How does a protein get a grip on a surface made largely of loops, where small hydroxyl groups, exposed aromatic rings and charged side chains lie close together? Every polar group it covers gives up water and needs a partner in return. That is the problem posed by our target, a nucleotide-binding domain-containing protein from Alphaproteobacteria, and our binder is an antibody Fv. All structures and binding effects here are computed, and none is measured.

The target sequence is: MHQPTVLRSLHLQSPTWQNAEHVSRNVQVFAEYCSSQYSITRHRISSGEALPPRGGLWFDVRVNKFQTVPNDCYVRWRITNTGAVAMALNKGCGGFEKPIDAYRRWESLEYRGVHMAEAFIIRKADNRLVGFSDPFYVVIQ

The starting antibody is: VH: QVQLVQSGAEVKKPGASVKVSCKASGYTYTGLLSSWVRQAPGQGLEWMGVIQSDGKSKYAQKLQGRVTMTTDTSTSTAYMELRSLRSDDTAVYYCARDDSDGDIVWGQGTTVTVSS VL: DIQMTQSPSSLSASVGDRVTITCRASEDVFMFLSWYQQKPGKAPKLLIYAASTLETGVPSRFSGSGSGTDFTLTISSLQPEDFATYYCQQDTPDGTFGQGTKLEIK

Antibody residues are marked HC or LC, for heavy or light chain, and numbered sequentially along each chain. Unmarked residues belong to the target. We compare each variant with the baseline, the best design so far.

We begin with LC aspartate 91 to histidine and LC aspartate 94 to glycine. LC Asp91 hydrogen-bonds to Ser39 and Thr41, while LC Asp94 has no consistent partner. In this variant, predicted recognition of the target is poorer than in the baseline. No reliable binding geometry emerges, and we cannot tell which substitution is responsible.

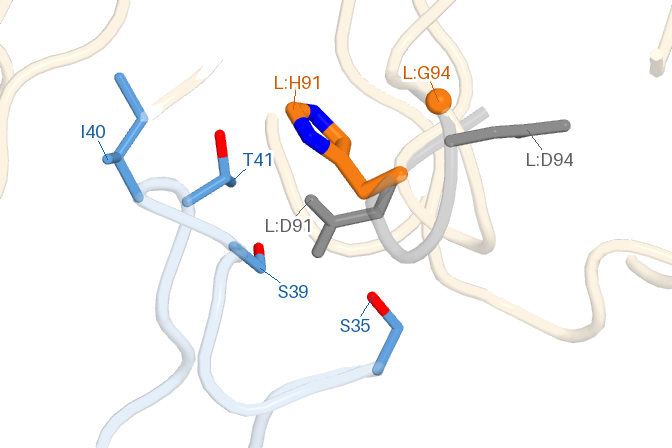
LC aspartate 91 to histidine and aspartate 94 to glycine near Ser39 and Thr41, with old side chains gray, new ones orange and target residues blue. In every panel, a dashed line is a polar contact in that particular model; the text follows the consensus of the predictions, so the two can differ.

Take HC glycine 31 to aspartate, at a CDR-H1 position that only grazes Asp101 and Arg104. With this modification, predicted affinity falls. The placement is uncertain, so the contacts offer no explanation, and the starting design remains the baseline.

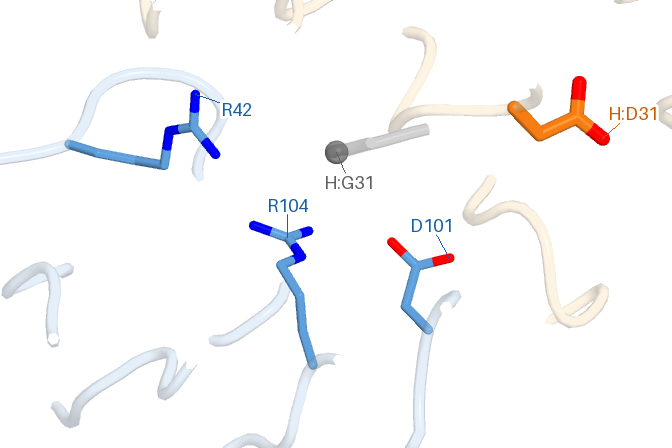
HC glycine 31 to aspartate, overlaid on the earlier pose beside Arg42, Asp101 and Arg104.

Now we pair LC aspartate 91 to asparagine with LC threonine 92 to tyrosine. The aspartate bonds to Ser39 and Thr41, and the threonine brushes Ser35. Together they leave the modelled hold on the target looser. Without a trustworthy structure, lost charge and added bulk both remain suspects.

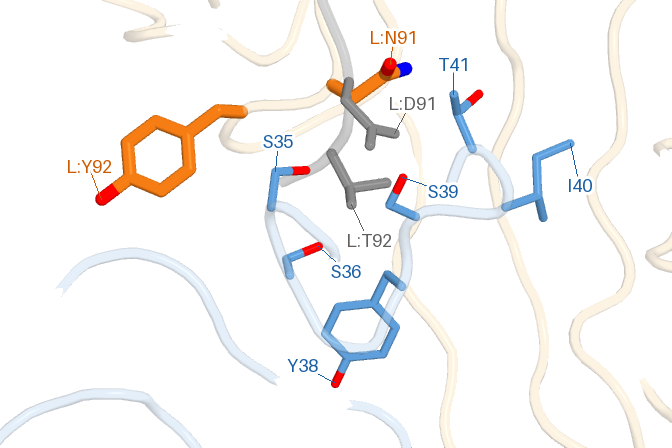
LC aspartate 91 to asparagine and threonine 92 to tyrosine near Ser35, Ser39 and Thr41.

In CDR-L1, LC aspartate 28 to leucine replaces a residue that forms a salt bridge and a backbone hydrogen bond with Arg54. This mutant should bind less avidly than the baseline. Its position is unresolved, but leucine cannot pair with arginine's charge, which plausibly explains the loss.

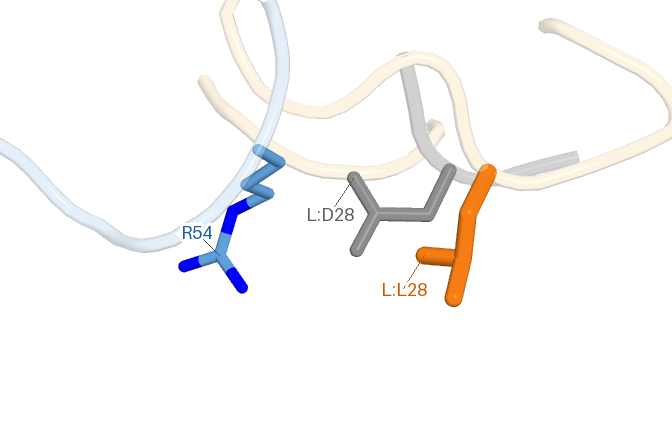
LC aspartate 28 to leucine beside Arg54.

Nearby, LC phenylalanine 30 to tryptophan enlarges a ring resting against Tyr33, Pro52 and Arg54. The variant behaves, in the prediction, as a compromised binder. No dependable complex appears; perhaps the indole is too large for that niche.

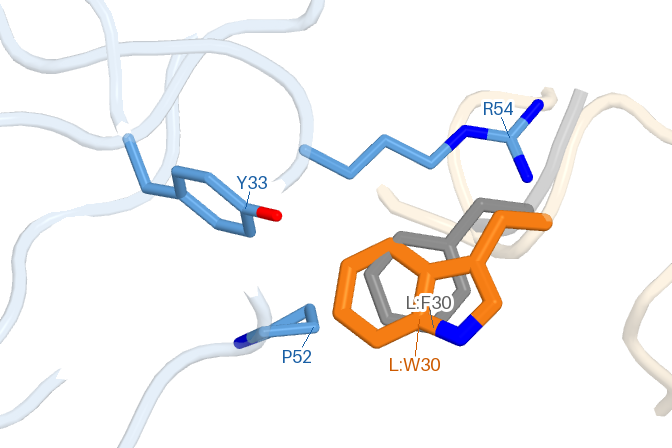
LC phenylalanine 30 to tryptophan among Tyr33, Pro52 and Arg54.

Moving to CDR-H3, HC aspartate 98 to proline removes a salt bridge with Arg42. Predicted recognition improves, and this becomes the baseline. The proline lies against Ile40 and Arg42, and HC Ser35 also meets Ile40. Nonpolar contact and a stiffer loop may be worth more here than the ion pair.

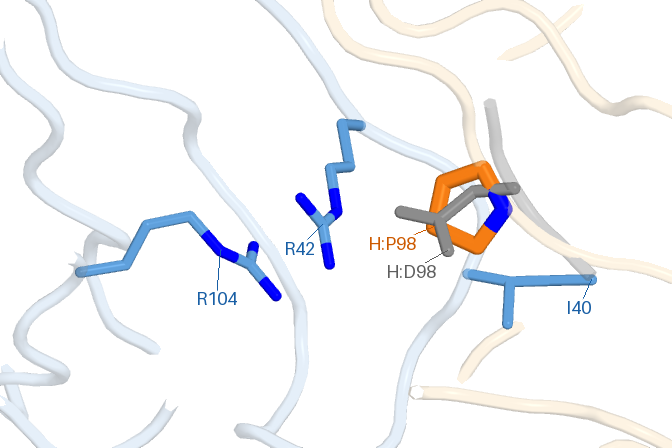
HC aspartate 98 to proline with Ile40, Arg42 and Arg104.

Next come HC glutamine 52 to arginine and HC glycine 102 to aspartate. In this baseline the glutamine bonds to Gln37 and leans on Tyr38, while the glycine skims Glu32. Computed affinity rises, and we carry both forward. HC Arg52 keeps its predecessor's contacts and adds packing against Gln37, while HC Asp102 sits at the fringe of Arg42 and Arg44. LC Asp91 trades its Ser39 bond for bonds to the backbone of Ile40 and Thr41. Either extra packing or better charge matching could be helping.

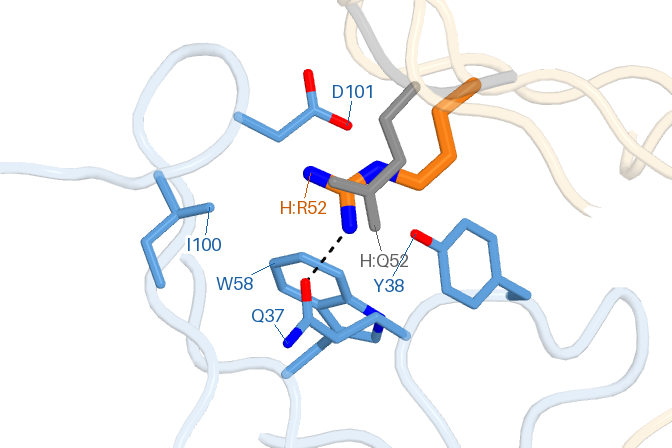
HC glutamine 52 to arginine near Gln37 and Tyr38.

LC methionine 31 to isoleucine puts a branched chain where a flexible one touches Tyr33 and His43. It leaves the predicted hold about as it was, so we keep methionine. The isoleucine finds no lasting contact, but LC Phe32 reaches Gly55 and LC Asp91 rearranges its bonds, possibly compensating.

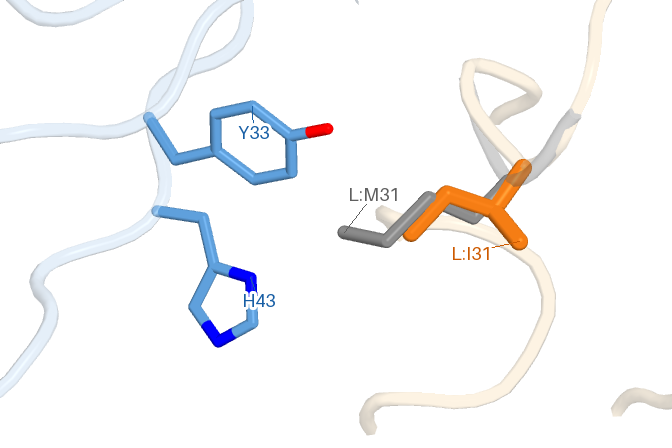
LC methionine 31 to isoleucine near Tyr33 and His43.

Consider HC leucine 33 to tyrosine with HC serine 53 to arginine. The leucine sits against Tyr38 and Ile40, and the serine hydrogen-bonds to Asp101. This mutant should bind less avidly. The tyrosine bonds to Trp58, Arg104 and the Gln37 backbone but leaves Ile40, and the arginine scarcely reaches Asp101. LC Asp91 also loses its bonds to the target's backbone. The new hydrogen bonds apparently fail to repay the disturbance.

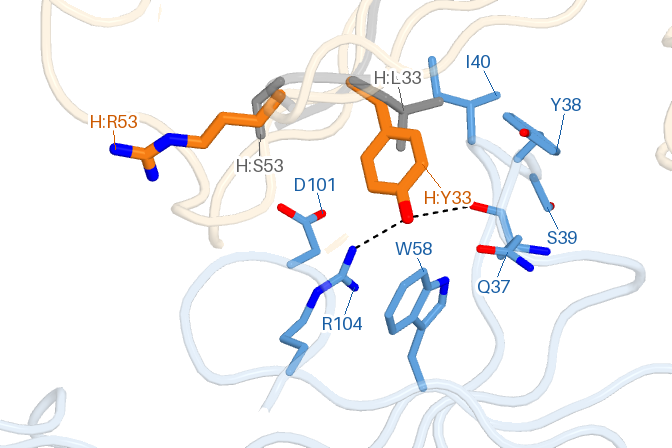
HC leucine 33 to tyrosine and serine 53 to arginine near Tyr38, Ile40, Trp58 and Asp101.

We can also change HC leucine 33 to phenylalanine, at that same Tyr38 and Ile40 patch, alongside LC threonine 92 to serine, where threonine now rests on Ser35. This variant is predicted to be roughly equivalent, and the baseline stands. The ring covers Tyr38, Ser39 and Ile40, while the serine makes only glancing contact. There seems to be room for an aromatic side chain.

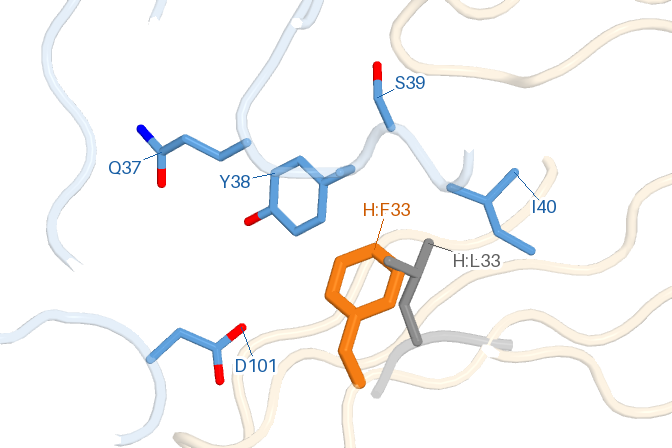
HC leucine 33 to phenylalanine against Tyr38, Ser39 and Ile40.

HC arginine 52 to threonine and HC isoleucine 104 to threonine alter the residues contacting Gln37 and Tyr38, and Ile40, respectively. Predicted recognition is poorer. HC Thr52 retains Tyr38 but loses Gln37; HC Thr104 still touches Ile40 and bonds to its backbone. Shorter reach or reduced hydrophobicity could each be the cost.

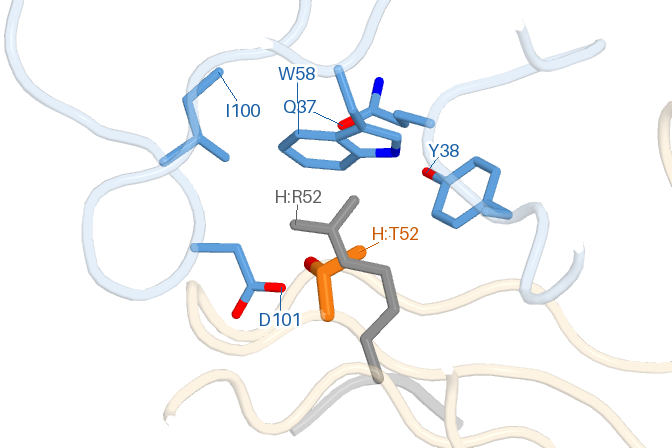
HC arginine 52 to threonine near Gln37 and Tyr38.

In CDR-H2, we try HC serine 53 to threonine and HC serine 57 to threonine. The former serine bonds to Asp101, and the latter just brushes Tyr38. Computed affinity holds steady, and neither is kept. Both threonines make only marginal contact, suggesting that the Asp101 bond contributes little.

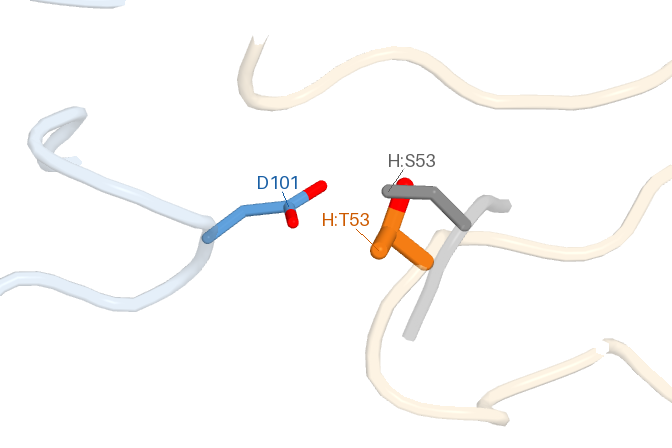
HC serine 53 to threonine beside Asp101.

What about HC serine 53 to threonine alone, again facing Asp101? It leaves the modelled hold essentially unchanged, so serine stays. This time the hydrogen bond survives and HC Asp54 also contacts Asp101. Either small hydroxyl residue seems adequate.

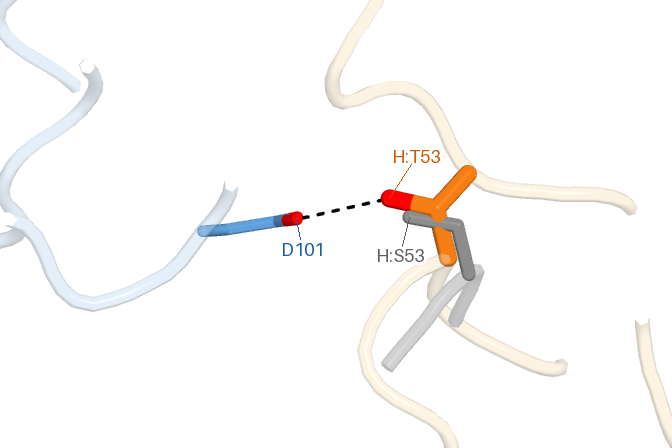
The single substitution HC serine 53 to threonine beside Asp101.

We return to HC glycine 31 to aspartate, where the glycine backbone now bonds to Arg104. This mutant should bind more avidly, and it becomes the baseline. The carboxylate forms salt bridges with Arg42 and Arg104, despite the like charge of nearby Asp101. HC Tyr29 also engages Glu32, and HC Thr30 bonds to Asp60. The same substitution fared worse earlier, so its value evidently depends on the intervening changes, perhaps including removal of the HC Asp98 that competed for Arg42.

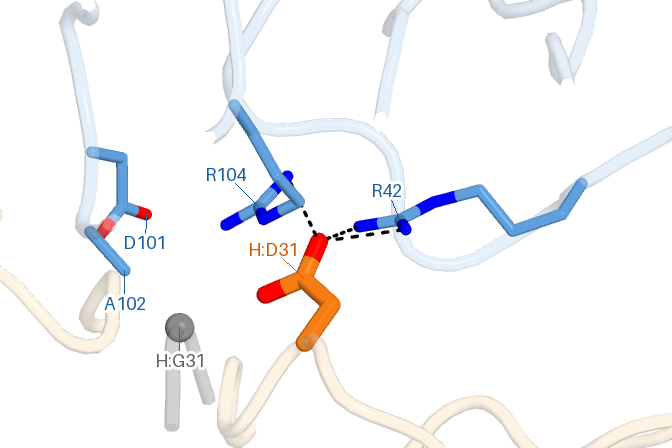
HC glycine 31 to aspartate among Arg42, Asp101 and Arg104.

Now combine LC threonine 53 to isoleucine with LC aspartate 91 to histidine. The threonine hardly meets His43, while the aspartate bonds to Ser35, Ser39, Ile40 and Thr41. The variant behaves as an improved binder in the prediction, and we keep both. LC Ile53 packs against His43, which also gains a bond from HC Asp102. LC His91 keeps the bond from its own backbone to Ser35 and rests on Thr41, giving up the other hydrogen bonds. Better burial may explain the gain, though we cannot divide the credit. In this setting, LC position 91 can do without a carboxylate.

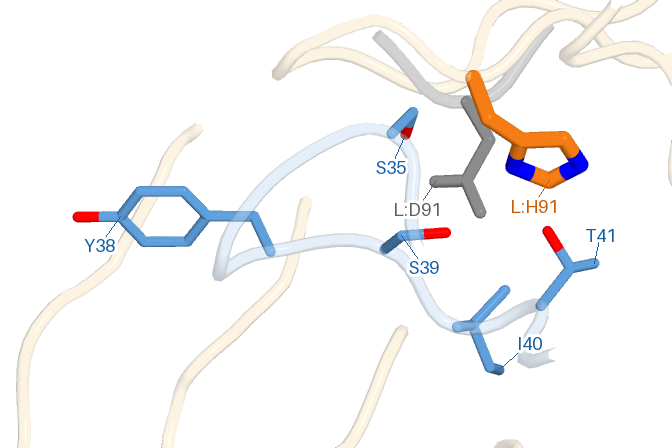
LC aspartate 91 to histidine near Ser35, Ser39 and Thr41.

HC proline 98 to aspartate and HC aspartate 102 to glycine restore the original CDR-H3. The proline packs against Arg42; the aspartate contacts Arg42 and bonds to His43 and the Arg44 backbone. Predicted recognition is far poorer, and the baseline stays. HC Asp98 regains its salt bridge, but the glycine scarcely reaches Arg42, and HC Tyr29 loses Glu32 and Arg42. The proline and aspartate together seem to support the neighbouring loop as well as their own.

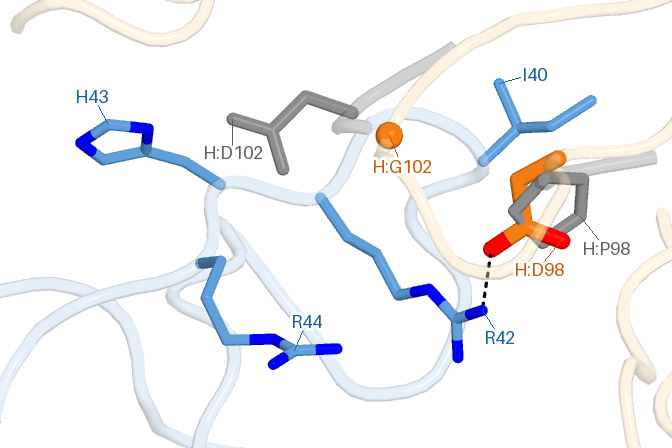
HC proline 98 to aspartate and aspartate 102 to glycine near Ile40, Arg42, His43 and Arg44.

Our best design therefore carries HC Asp31, Arg52, Pro98 and Asp102, with LC Ile53 and His91. It is predicted to bind far better than the start, through a confidently modelled interface.

Its sequence is: VH: QVQLVQSGAEVKKPGASVKVSCKASGYTYTDLLSSWVRQAPGQGLEWMGVIRSDGKSKYAQKLQGRVTMTTDTSTSTAYMELRSLRSDDTAVYYCARPDSDDDIVWGQGTTVTVSS VL: DIQMTQSPSSLSASVGDRVTITCRASEDVFMFLSWYQQKPGKAPKLLIYAASILETGVPSRFSGSGSGTDFTLTISSLQPEDFATYYCQQHTPDGTFGQGTKLEIK

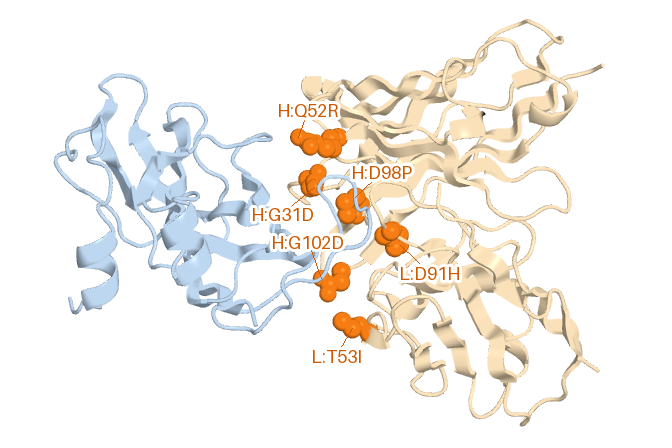
The final complex, with the target pale blue, the antibody pale orange and substituted side chains as orange spheres.

So what does this target want? The predictions favor carboxylates placed at its basic residues: LC Asp28 at Arg54, HC Asp31 between Arg42 and Arg104, and HC Asp102 beside His43 and Arg44. At HC position 98, they prefer proline even to a salt-bridging aspartate. They favor nonpolar cover for Tyr38 and Ile40, from leucine or phenylalanine at HC position 33 and from HC Ile104, with the long HC Arg52 reaching Gln37. The rings of LC Phe30 and Phe32 cover the region around Tyr33, Pro52 and Arg54, while LC Ile53 and His91, favored as a pair, meet His43 and Thr41.

The predictions argue against leucine at LC position 28, tryptophan at LC position 30, and undoing the CDR-H3 pair. They also disfavor HC Tyr33 combined with HC Arg53, and threonines together at HC positions 52 and 104. Added hydrogen bonds do not guarantee better predicted binding, and a substitution that disappoints in one background can deserve another look once its neighbours change.